# Reading a Nanobody Interface on a G Protein Alpha Subunit

The target is guanine nucleotide binding protein (G protein), alpha 15 (Gq class), tandem duplicate 3, from Teleostei.

Target sequence: MTESAIIIFWPSIFSSGTGESGKTTFIRQMRIIHGRGFSEEERRTFAKCIFQNIVTAMKAMTGAMTTLRIPYHNPENEMYATWLRDVNTVQVSQLERGYVDGIRRLWADSGIRACYSRRCEYQLLDSTEYYMSNLDRISAPDYIPTEQDVLRVRFPTTGIHDYSFTINKI

Starting nanobody, numbered sequentially along the chain: QVQLVESGGGLVQVGGSLRLSCVVSGSIFGLAEIGWYRQAPGKRREMVADIWGLDKTEYAGSVKGRFTISRDNAKKTSYLQMNNVKPEDTGVYYCRLLHNGDYWGQGTQVTVSS

Modelled complex:
């Protein structure tokens, strides 16, 4: 394949109930189509979305703990869950140490792990285990997203994101 | 709107003790990182102590063993207990809240006299 194309990616094109999975597939296809992958500068533009995916995923699990009536193994983690729910996800620009500590503790909680195993019963990003397993690397001060980190990113099924503009100029 | 109000500064004799307080309003507190920083005349603002999570702390080497940072989440308040103060501890002490960006108080003056 020798064709080169610029594809503008708009979330409204993926209006299915599983639009998150479709966006992941599309990002992988864009990498193949352009033949060079993402440069370091391009990958840096995904960092904010990656951080927001992590917060979204943990908020989804803490919400599901309530609806599925799963208790936390460590009762202190209910306080972390309550505090996390107050975070405005769209305003998250970095994984600050307080967020990382709270999310790490929650992911290690056997109640949260049980909730994760029942993820078919609620909506959860399919990149959740990947990101949570790499939390220490992703939260590092000098973090640069890897290509795998970028390929795992999920976007809302609606709205337009800034980095679609960045991809447009390959 | 997020506000940080420091209090408890003042004049203290060498070897004495002082407790600073920082009350936070207008923001969540429990996931935030809370810090105390200080600035002496003609010097850059430097970290003194940080606390995050329930029990994680970090101190500048010059104050380790003498200063203790703590937090009361119910009162949305951080404390800096300053013991065995030295002349080099003189400066304006600022409270810092890290939660989707930095927030700073106006500062409280600490003056150590011999």
């Amino acid at each position: 394949m020798t064709e080169s194309a610029i594809i503008i990616f708009w979330p409204s094109i993926f209006s299915s109930g599983t639009g998150e999975s479709g966006k992941t597939t599309f990002i992988r296809q864009m990498r193949i189509i352009h033949g060079r992958g993402f440069s370091e500068e391009e990958r840096r533009t995904f960092a904010k979305c990656i951080f927001q995916n992590i917060v979204t995923a943990m908020k989804a699990m803490t919400g599901a703990m309530t609806t599925l009536r799963i208790p936390y193994h460590n009762p202190e983690n209910e306080m972390y869950a309550t505090w996390l729910r107050d975070v405005n996800t769209v305003q998250v620009s970095q994984l600050e140490r307080g967020y990382v500590d709270g999310i790490r503790r929650l992911w290690a909680d056997s109640g949260i792990r049980a909730c994760y195993s029942r993820r078919c019963e609620y909506q959860l990003l399919d990149s959740t285990e990947y990101y949570m397993s790499n939390l220490d690397r992703i939260s590092a001060p000098d973090y640069i997203p890897t290509e795998q980190d970028v390929l795992r990113v999920r976007f809302p099924t609606t709205g337009i994101h800034d980095y679609s503009f960045t991809i447009n100029k390959i | 709107q997020v506000q940080l109000v420091e209090s408890g500064g003042g004049l203290v004799q060498v070897g004495g003790s002082l407790r600073l307080s920082c009350v936070v309003s207008g923001s969540i507190f429990g996931l935030a990182e809370i810090g105390w920083y200080r600035q002496a005349p003609g010097k850059r603002r430097e970290m003194v102590a940080d606390i995050w999570g329930l029990d994680k702390t970090e101190y500048a080497g010059s104050v380790k063993g003498r200063f203790t940072i703590s937090r009361d989440n119910a009162k949305k308040t951080s404390y800096l207990q300053m013991n065995n103060v030295k002349p080099e501890d003189t400066g304006v002490y600022y409270c810092r809240l890290l939660h989707n960006g930095d927030y700073w108080g106006q500062g409280t003056q600490v003056t150590v006299s011999s």

All structures and outcomes here are computed, not measured: the effect of each sequence change is inferred from how a prediction model rates the modelled interface.

## CDR1 and CDR3 facing Asp86 and Glu96

What happens when two oily residues at the rim, Ile28 in CDR1 and Leu98 in CDR3, become polar or charged in the mutant I28S/L98K?

The mutant is predicted to bind more tightly than the starting design and becomes the working design. Ile28 rests against the target's Asp86, and Ser28 keeps that contact while adding a hydrogen bond. Leu98 lies against the target's Glu96, where Lys98 adds a salt bridge. A likely reason is that polar and charged partners suit these two acidic residues better than greasy ones.

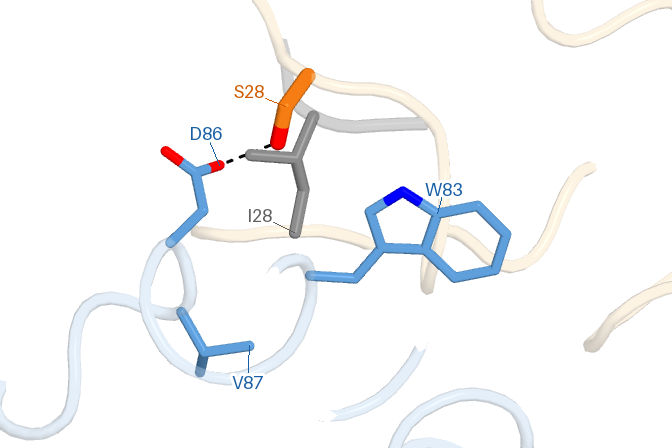
Close-up of I28S, with the old side chain gray, the new one orange and the target's Trp83, Asp86 and Val87 blue. Here and below, any dashes link polar atoms that lie close in one sampled model; some don't hold up in repeat predictions, and the text doesn't count them.

Suppose Ser28 goes back to isoleucine while two lysines change, Lys56 in CDR2 and Lys98 in CDR3, giving S28I/K56T/K98R. Does the interface hold?

This mutant is predicted to bind more weakly, so the working design stays. Ile28 loses the hydrogen bond to the target's Asp86. Lys56 forms a salt bridge with the target's Asp101, while Thr56 only grazes it. Arg98 still lies against Glu96, but without the salt bridge. The loss of polar and charged pairings probably contributes, though the three mutations are not separated.

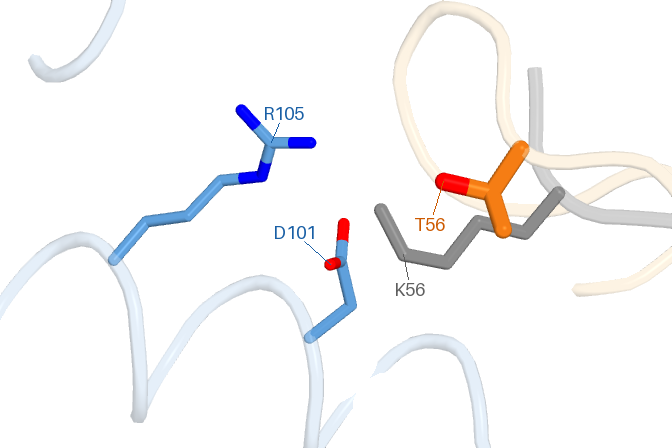
Close-up of K56T, with the target's Asp101 and Arg105.

What if CDR1 takes on a larger ring and a reversed charge while CDR3 gains a lysine, as in L31F/E33R/N100K?

Binding is predicted to weaken greatly, and the working design is kept. Leu31 nestles among the target's Tyr80, Trp83, Leu84, Gly98 and Tyr99; Glu33 makes a salt bridge with the target's Arg97; Asn100 reaches the backbone of Asp86 and Asn88. The model finds no reliable placement for the mutant, so its new contacts cannot be read. Arg33 would put like charge near Arg97, which may be part of the trouble.

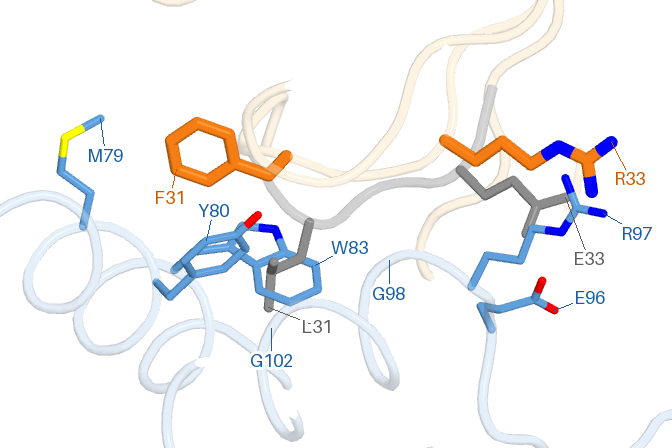
Close-up of L31F and E33R, with the target's Met79, Tyr80, Trp83, Glu96, Arg97, Gly98 and Gly102.

## CDR1 and CDR2 across the helices

Would a more flexible oily side chain in CDR1 and a bulky aromatic one in CDR2 serve as well, in L31M/D50W?

The pair underperforms in silico, and the working design carries on. Met31 still touches the target's Trp83, Leu84 and Tyr99 but loses Tyr80 and Gly98. Asp50 has a salt bridge with the target's Arg97, which Trp50 only brushes. Elsewhere, His99 loses its hydrogen bond to Asp86. Losing a charge pair is a plausible cost, but the two mutations are not told apart.

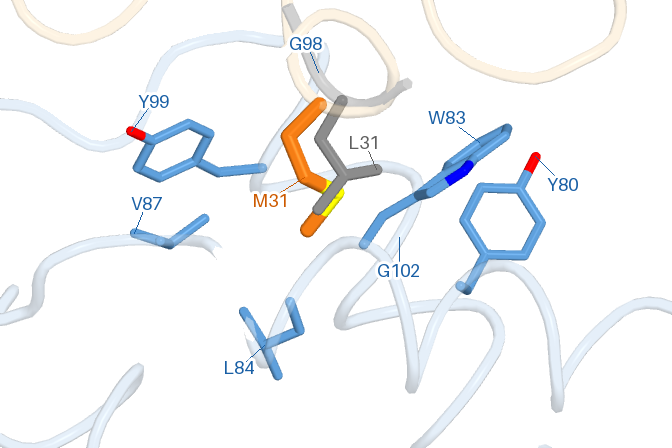
Close-up of L31M, with the target's Tyr80, Trp83, Leu84, Val87, Gly98, Tyr99 and Gly102.

What do three conservative swaps do, one reshaping an oily residue in CDR2 and two trading lysine for arginine, in L54I/K56R/K98R?

Almost nothing: the calculation rates this mutant about level with the working design, which remains in place. Ile54 trades contact with the target's Trp83 for Met79, keeps Tyr80 and adds a backbone hydrogen bond to it. Arg56 keeps the salt bridge with Asp101, and Arg98 keeps the one with Glu96. Preserved charge probably explains why so little changes.

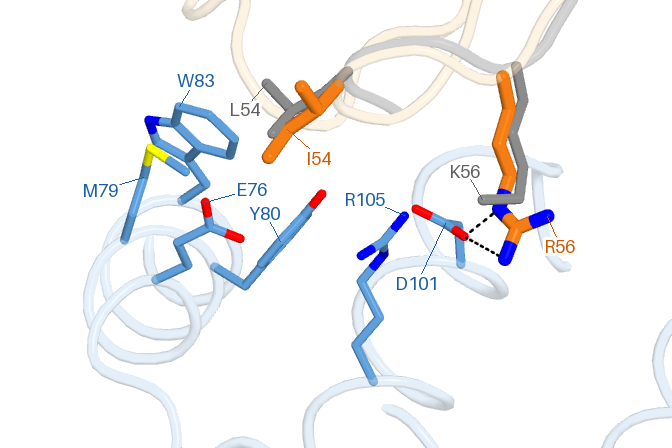
Close-up of L54I and K56R, with the target's Glu76, Met79, Tyr80, Trp83, Asp101 and Arg105.

## CDR3 facing Val87 and Tyr99

How does the interface respond when a glycine in CDR1 gains a methyl group while Lys56 and His99 both shrink to serine, in G30A/K56S/H99S?

The mutant is strongly disfavored by the calculation, and the working design stands. His99 hydrogen-bonds to the target's Asp86 and Tyr99 and rests on Val87 and Tyr99; Ser99 makes only slight contact with Glu96 and Tyr99. Ser56 loses the salt bridge with Asp101. Ala30 gains a backbone hydrogen bond to Trp83, which does not rescue the mutant. Serine is probably too small to replace histidine's contacts, although the blame is shared among three mutations.

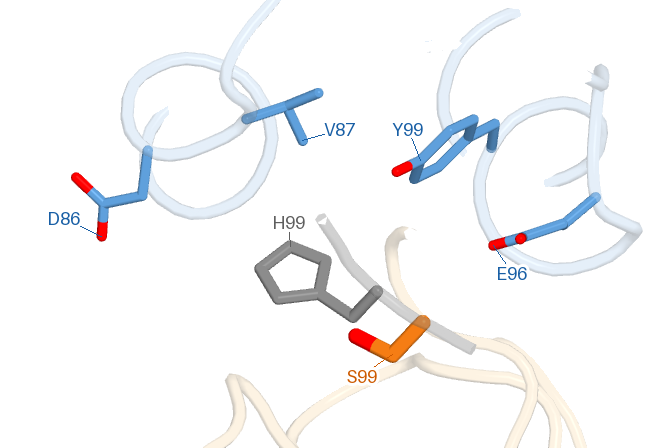
Close-up of H99S, with the target's Asp86, Val87, Glu96 and Tyr99.

And if the same histidine becomes serine beside a branched residue at position 30 and a threonine at 56, in G30V/K56T/H99S?

Again the mutant is predicted to bind far more weakly, leaving the working design unchanged. No dependable pose emerges, so only the contacts at stake are known: Lys56 with the target's Asp101, and His99 with Asp86, Val87 and Tyr99. Gly30 itself merely grazes Trp83. Losing the charge at 56 and the ring at 99 may both matter, but nothing here separates them.

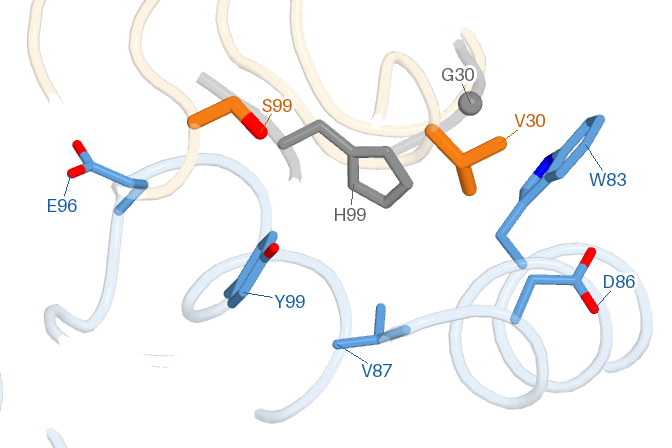
Close-up of H99S and G30V, with the target's Trp83, Asp86, Val87, Glu96 and Tyr99.

## CDR1 and CDR2 over Tyr80 and Trp83

Can Leu31 lose some bulk while a CDR2 glycine turns into rigid proline, in L31V/G53P?

This mutant underperforms in silico by a wide margin, and the working design is retained. Leu31 touches five target residues, from Tyr80 to Tyr99, whereas Gly53 makes only light contact with Gly98 and Asp101. The mutant has no trustworthy pose to compare. Proline's stiffness may disturb the CDR2 loop, but the contacts cannot confirm it.

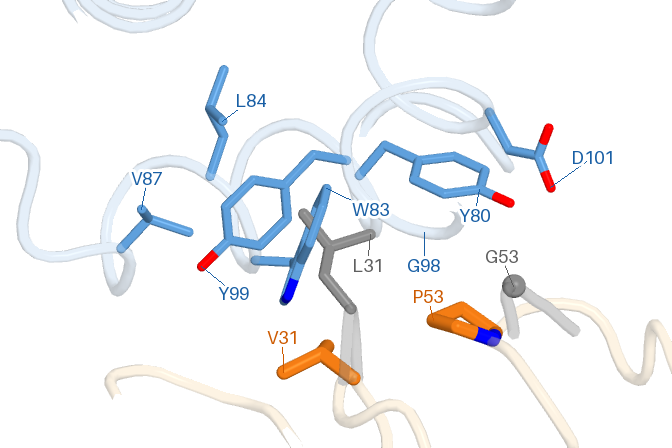
Close-up of L31V and G53P, with the target's Tyr80, Trp83, Leu84, Val87, Gly98, Tyr99 and Asp101.

What if a polar ring replaces Leu31 while CDR2 and CDR3 take branched oily residues, in L31H/L54V/H99I?

Binding is predicted to weaken greatly, so the working design goes forward as it was. His31 retains only the target's Tyr80. Val54 keeps Tyr80, with a backbone hydrogen bond, and reaches Arg105. Ile99 just skims Trp83 and Tyr99, without His99's hydrogen bonds. Ala32 does gain contact with Trp83. An oily side chain cannot replace histidine's polar contacts, a likely part of the loss.

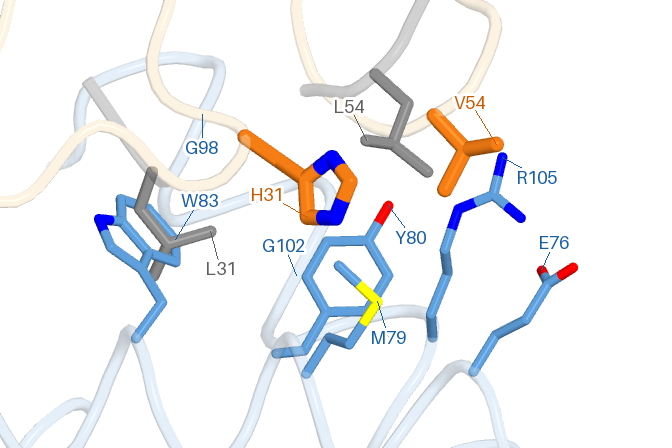
Close-up of L31H and L54V, with the target's Glu76, Met79, Tyr80, Trp83, Gly98, Gly102 and Arg105.

Does CDR2 tolerate losing an acid at position 50 and gaining an aromatic ring at 54, in D50H/L54F?

It does, by this calculation: the mutant comes out about even, and the working design is kept. His50 loses the salt bridge with the target's Arg97, and Phe54 has only loose contact with Tyr80, Asp101 and Arg105. Glu33 and Glu58 also pair with Arg97, so the remaining acids may cover for the missing one.

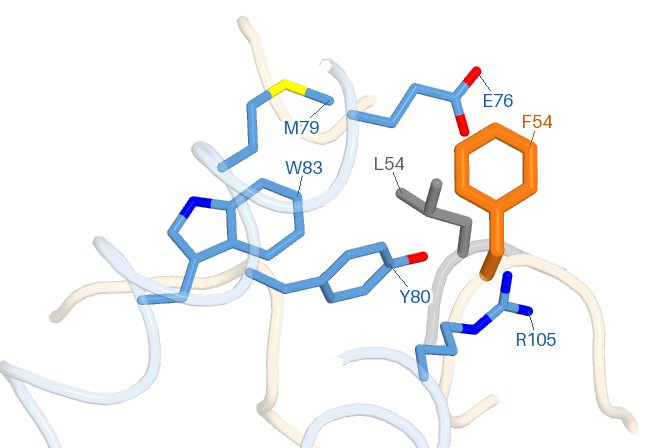
Close-up of L54F, with the target's Glu76, Met79, Tyr80, Trp83 and Arg105.

## CDR3 facing Asp86 and Asn88

What follows when CDR2 takes a tryptophan and the CDR3 tip swaps histidine for phenylalanine and asparagine for threonine, in L54W/H99F/N100T?

The calculation strongly disfavors the mutant, and the working design holds. Trp54 keeps the target's Tyr80 and adds Met79. Phe99 still rests on Val87 and Tyr99 but has no hydrogen bonds. Thr100 gives up the bonds to the backbone of Asp86 and Asn88 and lies against Gln91 instead. The lost polar contacts at the CDR3 tip are a reasonable suspect, shared between two positions.

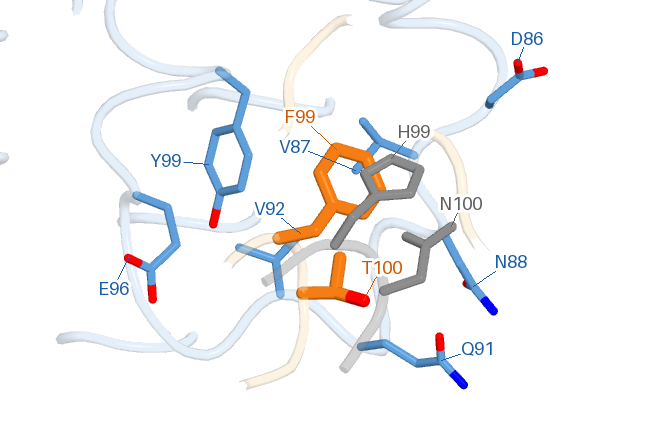
Close-up of N100T and H99F, with the target's Asp86, Val87, Asn88, Gln91, Val92, Glu96 and Tyr99.

Could a smaller ring in CDR2 and two modest polar changes in CDR3 do the same work, in W52H/K98N/N100D?

The mutant is predicted to bind far more weakly, and the working design is unaltered. Trp52 covers the target's Arg97 and Gly98, Lys98 pairs with Glu96, and Asn100 bonds to the backbone of Asp86 and Asn88. With no reliable pose, the replacements' contacts stay unknown. Asn98 lacks the charge that answers Glu96, one possible factor among three.

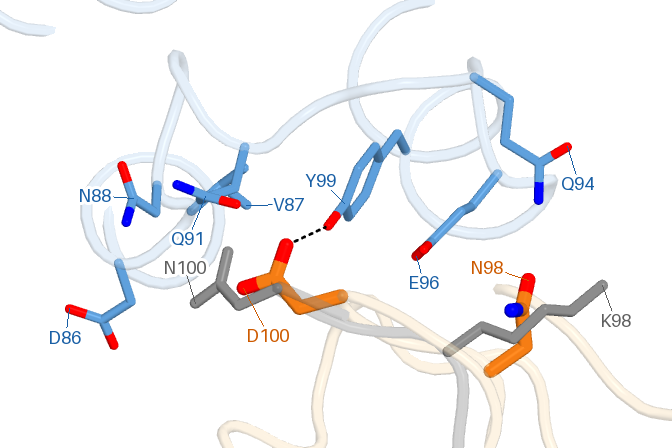
Close-up of N100D and K98N, with the target's Asp86, Val87, Asn88, Gln91, Gln94, Glu96 and Tyr99.

## CDR1, Trp52 and the Arg97 side

What if CDR1 receives an arginine and a tyrosine while His99 grows into tryptophan, in G30R/E33Y/H99W?

This one falls well short in silico, so the working design remains. Arg30 touches the target's Met79 and makes a backbone hydrogen bond to Trp83. Tyr33 only skims Arg97, losing Glu33's salt bridge. Trp99 lies against Trp83, Asp86, Val87 and Tyr99, yet lacks His99's hydrogen bonds. More aromatic surface apparently does not make up for the lost polar and charged contacts.

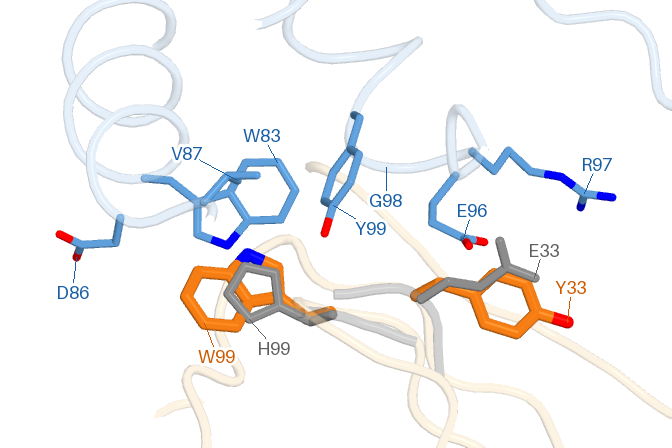
Close-up of H99W and E33Y, with the target's Trp83, Asp86, Val87, Glu96, Arg97, Gly98 and Tyr99.

How does the design fare with a large ring at 31, an acid in place of Trp52 and a flexible oily chain at 99, in L31W/W52E/H99M?

Binding is predicted to weaken greatly, and the working design is carried on. Trp52 covers the target's Arg97 and Gly98, and His99 combines hydrogen bonds with contact to Val87 and Tyr99. The mutant has no dependable pose. Met99 cannot offer histidine's polar ring, which may count against it, but three central positions change together.

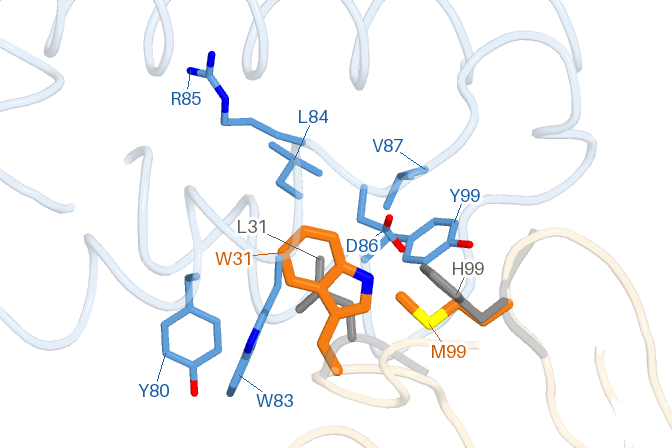
Close-up of L31W and H99M, laid onto the earlier design's pose, with the target's Tyr80, Trp83, Leu84, Arg85, Asp86, Val87 and Tyr99.

What happens when Glu33 becomes tyrosine, Leu54 becomes isoleucine and Asn100 shrinks to serine, in E33Y/L54I/N100S?

The mutant is predicted to bind far more weakly, and the working design survives. Ile54 actually contacts more of the target: Glu76, Met79, Tyr80 and Trp83. Tyr33 stays against Arg97 but has no salt bridge, and Ser100 loses Asn100's bonds, barely meeting Gln91 and Tyr99. Since L54I also sits in a mutant that broke even, positions 33 and 100 are the likelier sources, not separable here.

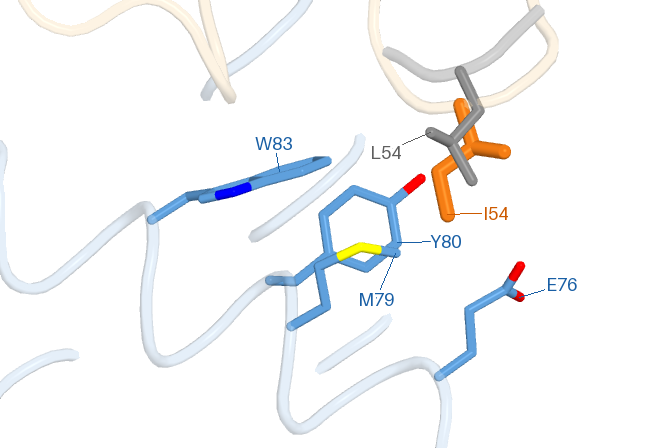
Close-up of L54I, with the target's Glu76, Met79, Tyr80 and Trp83.

Do three swaps that each keep the same charge matter, in E58D/K98R/D102E?

Hardly: the mutant performs about the same in silico, and the working design is left in place. Asp58, one carbon shorter than glutamate, loses the salt bridge with the target's Arg97. Arg98 lies against Glu96 without a salt bridge, and position 102 has no steady contact before or after. Other acids still face Arg97, which may soften the loss.

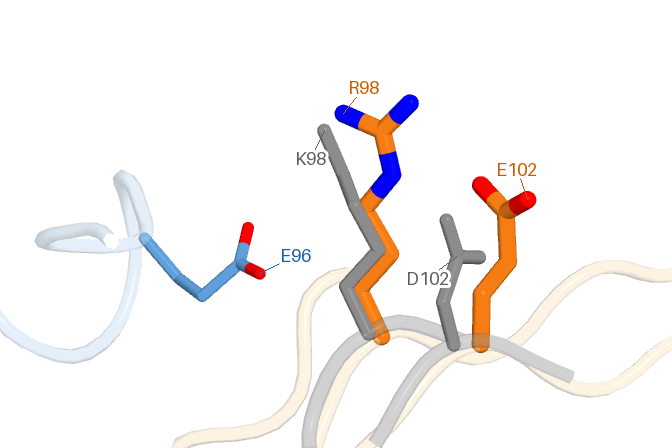
Close-up of K98R and D102E, with the target's Glu96.

## CDR1 and CDR2 near Trp83

What if Leu31 is cut back to glycine, Glu33 becomes a neutral threonine and Leu54 becomes histidine, in L31G/E33T/L54H?

This mutant outperforms the working design in silico and takes its place. Gly31 keeps only light contact with the target's helices. Thr33 trades the salt bridge with Arg97 for a hydrogen bond to Glu96, and His54 makes a backbone hydrogen bond to Tyr80. Meanwhile Ala32 and His99 both gain contact with Trp83. Perhaps removing Leu31's bulk lets these neighbors in, but the three mutations arrive together and none can be credited alone.

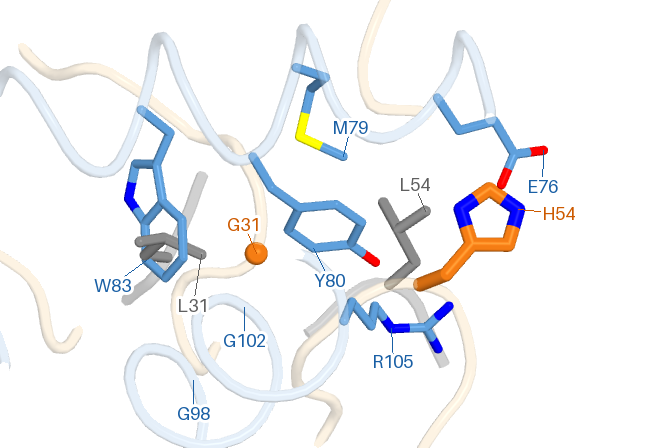
Close-up of L31G and L54H, with the target's Glu76, Met79, Tyr80, Trp83, Gly98, Gly102 and Arg105.

With that new working design, what do two aromatic rings in CDR1 and a reversed charge in CDR3 do, in G31F/T33Y/K98E?

The mutant is predicted to bind far more weakly, so the working design is not replaced. Phe31 covers the target's Met79, Tyr80 and Trp83, but Ala32 loses Trp83. Tyr33 swaps the hydrogen bond to Glu96 for contact with Arg97. Glu98 pairs with Arg97 yet still sits against Glu96, and Lys56 loses its salt bridge with Asp101. Like charge at Glu96 is a plausible penalty, one of several changes.

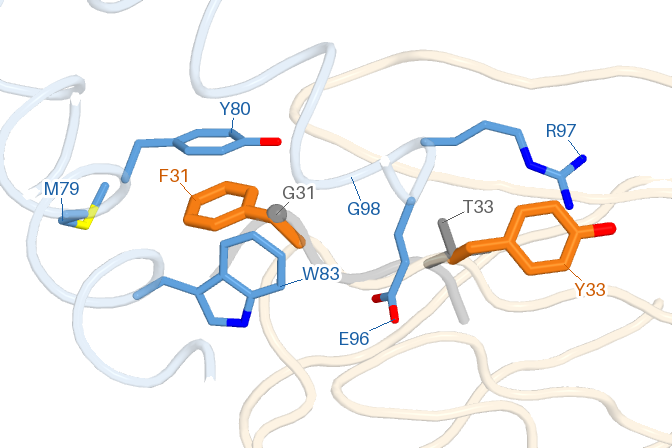
Close-up of G31F and T33Y, with the target's Met79, Tyr80, Trp83, Glu96, Arg97 and Gly98.

The best design overall is therefore the one carrying I28S, L31G, E33T, L54H and L98K, predicted to bind far more tightly than the start.

Final nanobody: QVQLVESGGGLVQVGGSLRLSCVVSGSSFGGATIGWYRQAPGKRREMVADIWGHDKTEYAGSVKGRFTISRDNAKKTSYLQMNNVKPEDTGVYYCRLKHNGDYWGQGTQVTVSS

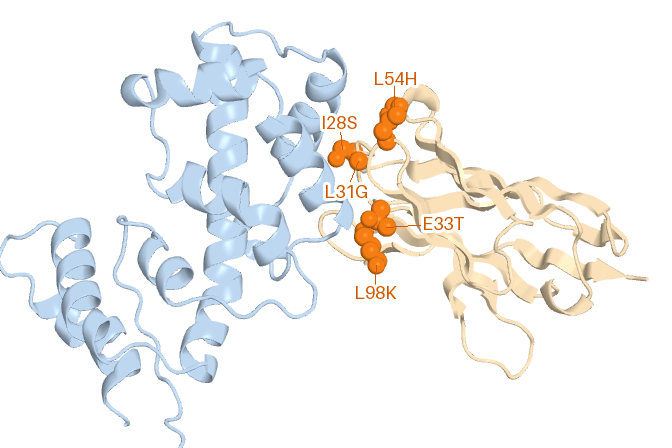
The whole final complex, target pale blue and binder pale orange, with the side chains that differ from the start as orange spheres.

## What this target wants from a binder

The predictions favor a polar, charge-matched binder with a compact CDR1. At 28, a small polar serine suits the target's Asp86 better than isoleucine, as far as grouped mutations can show. At 31, glycine appears in the best design, while methionine, valine, histidine, phenylalanine and tryptophan all appear in weaker mutants. Position 33 accepts glutamate or, alongside glycine at 31, threonine; arginine and tyrosine occur only in much weaker company. Gly30 and Gly53 are best left alone, though their replacements were never tested by themselves.

In CDR2, Trp52 covers Arg97 and Gly98, and both mutants lacking it fare badly. Acids at 50 and 58 match Arg97, but losing either one's salt bridge can be tolerated. Position 54 is forgiving: isoleucine, phenylalanine and histidine all occur in mutants that hold level or improve. Position 56 calls for a positive charge opposite Asp101, from lysine or arginine, rather than serine or threonine. Asp55 pairs with Arg105 but was never varied.

In CDR3, lysine or arginine at 98 suits Glu96; asparagine and glutamate appear only in much weaker mutants. His99 combines hydrogen bonding with ring contact, and no mutant replacing it, whether with a small, oily or larger aromatic residue, keeps pace. Asn100, which reaches the backbone of Asp86 and Asn88, shows the same pattern with lysine, threonine, aspartate and serine. Because mutations at these positions always came in groups, each is a strong suspect, not a proven cause.

What the predictions advise against is adding bulk at 31, placing like charge beside Glu96 or Arg97, and trading the polar contacts of the CDR3 tip for greasy surface.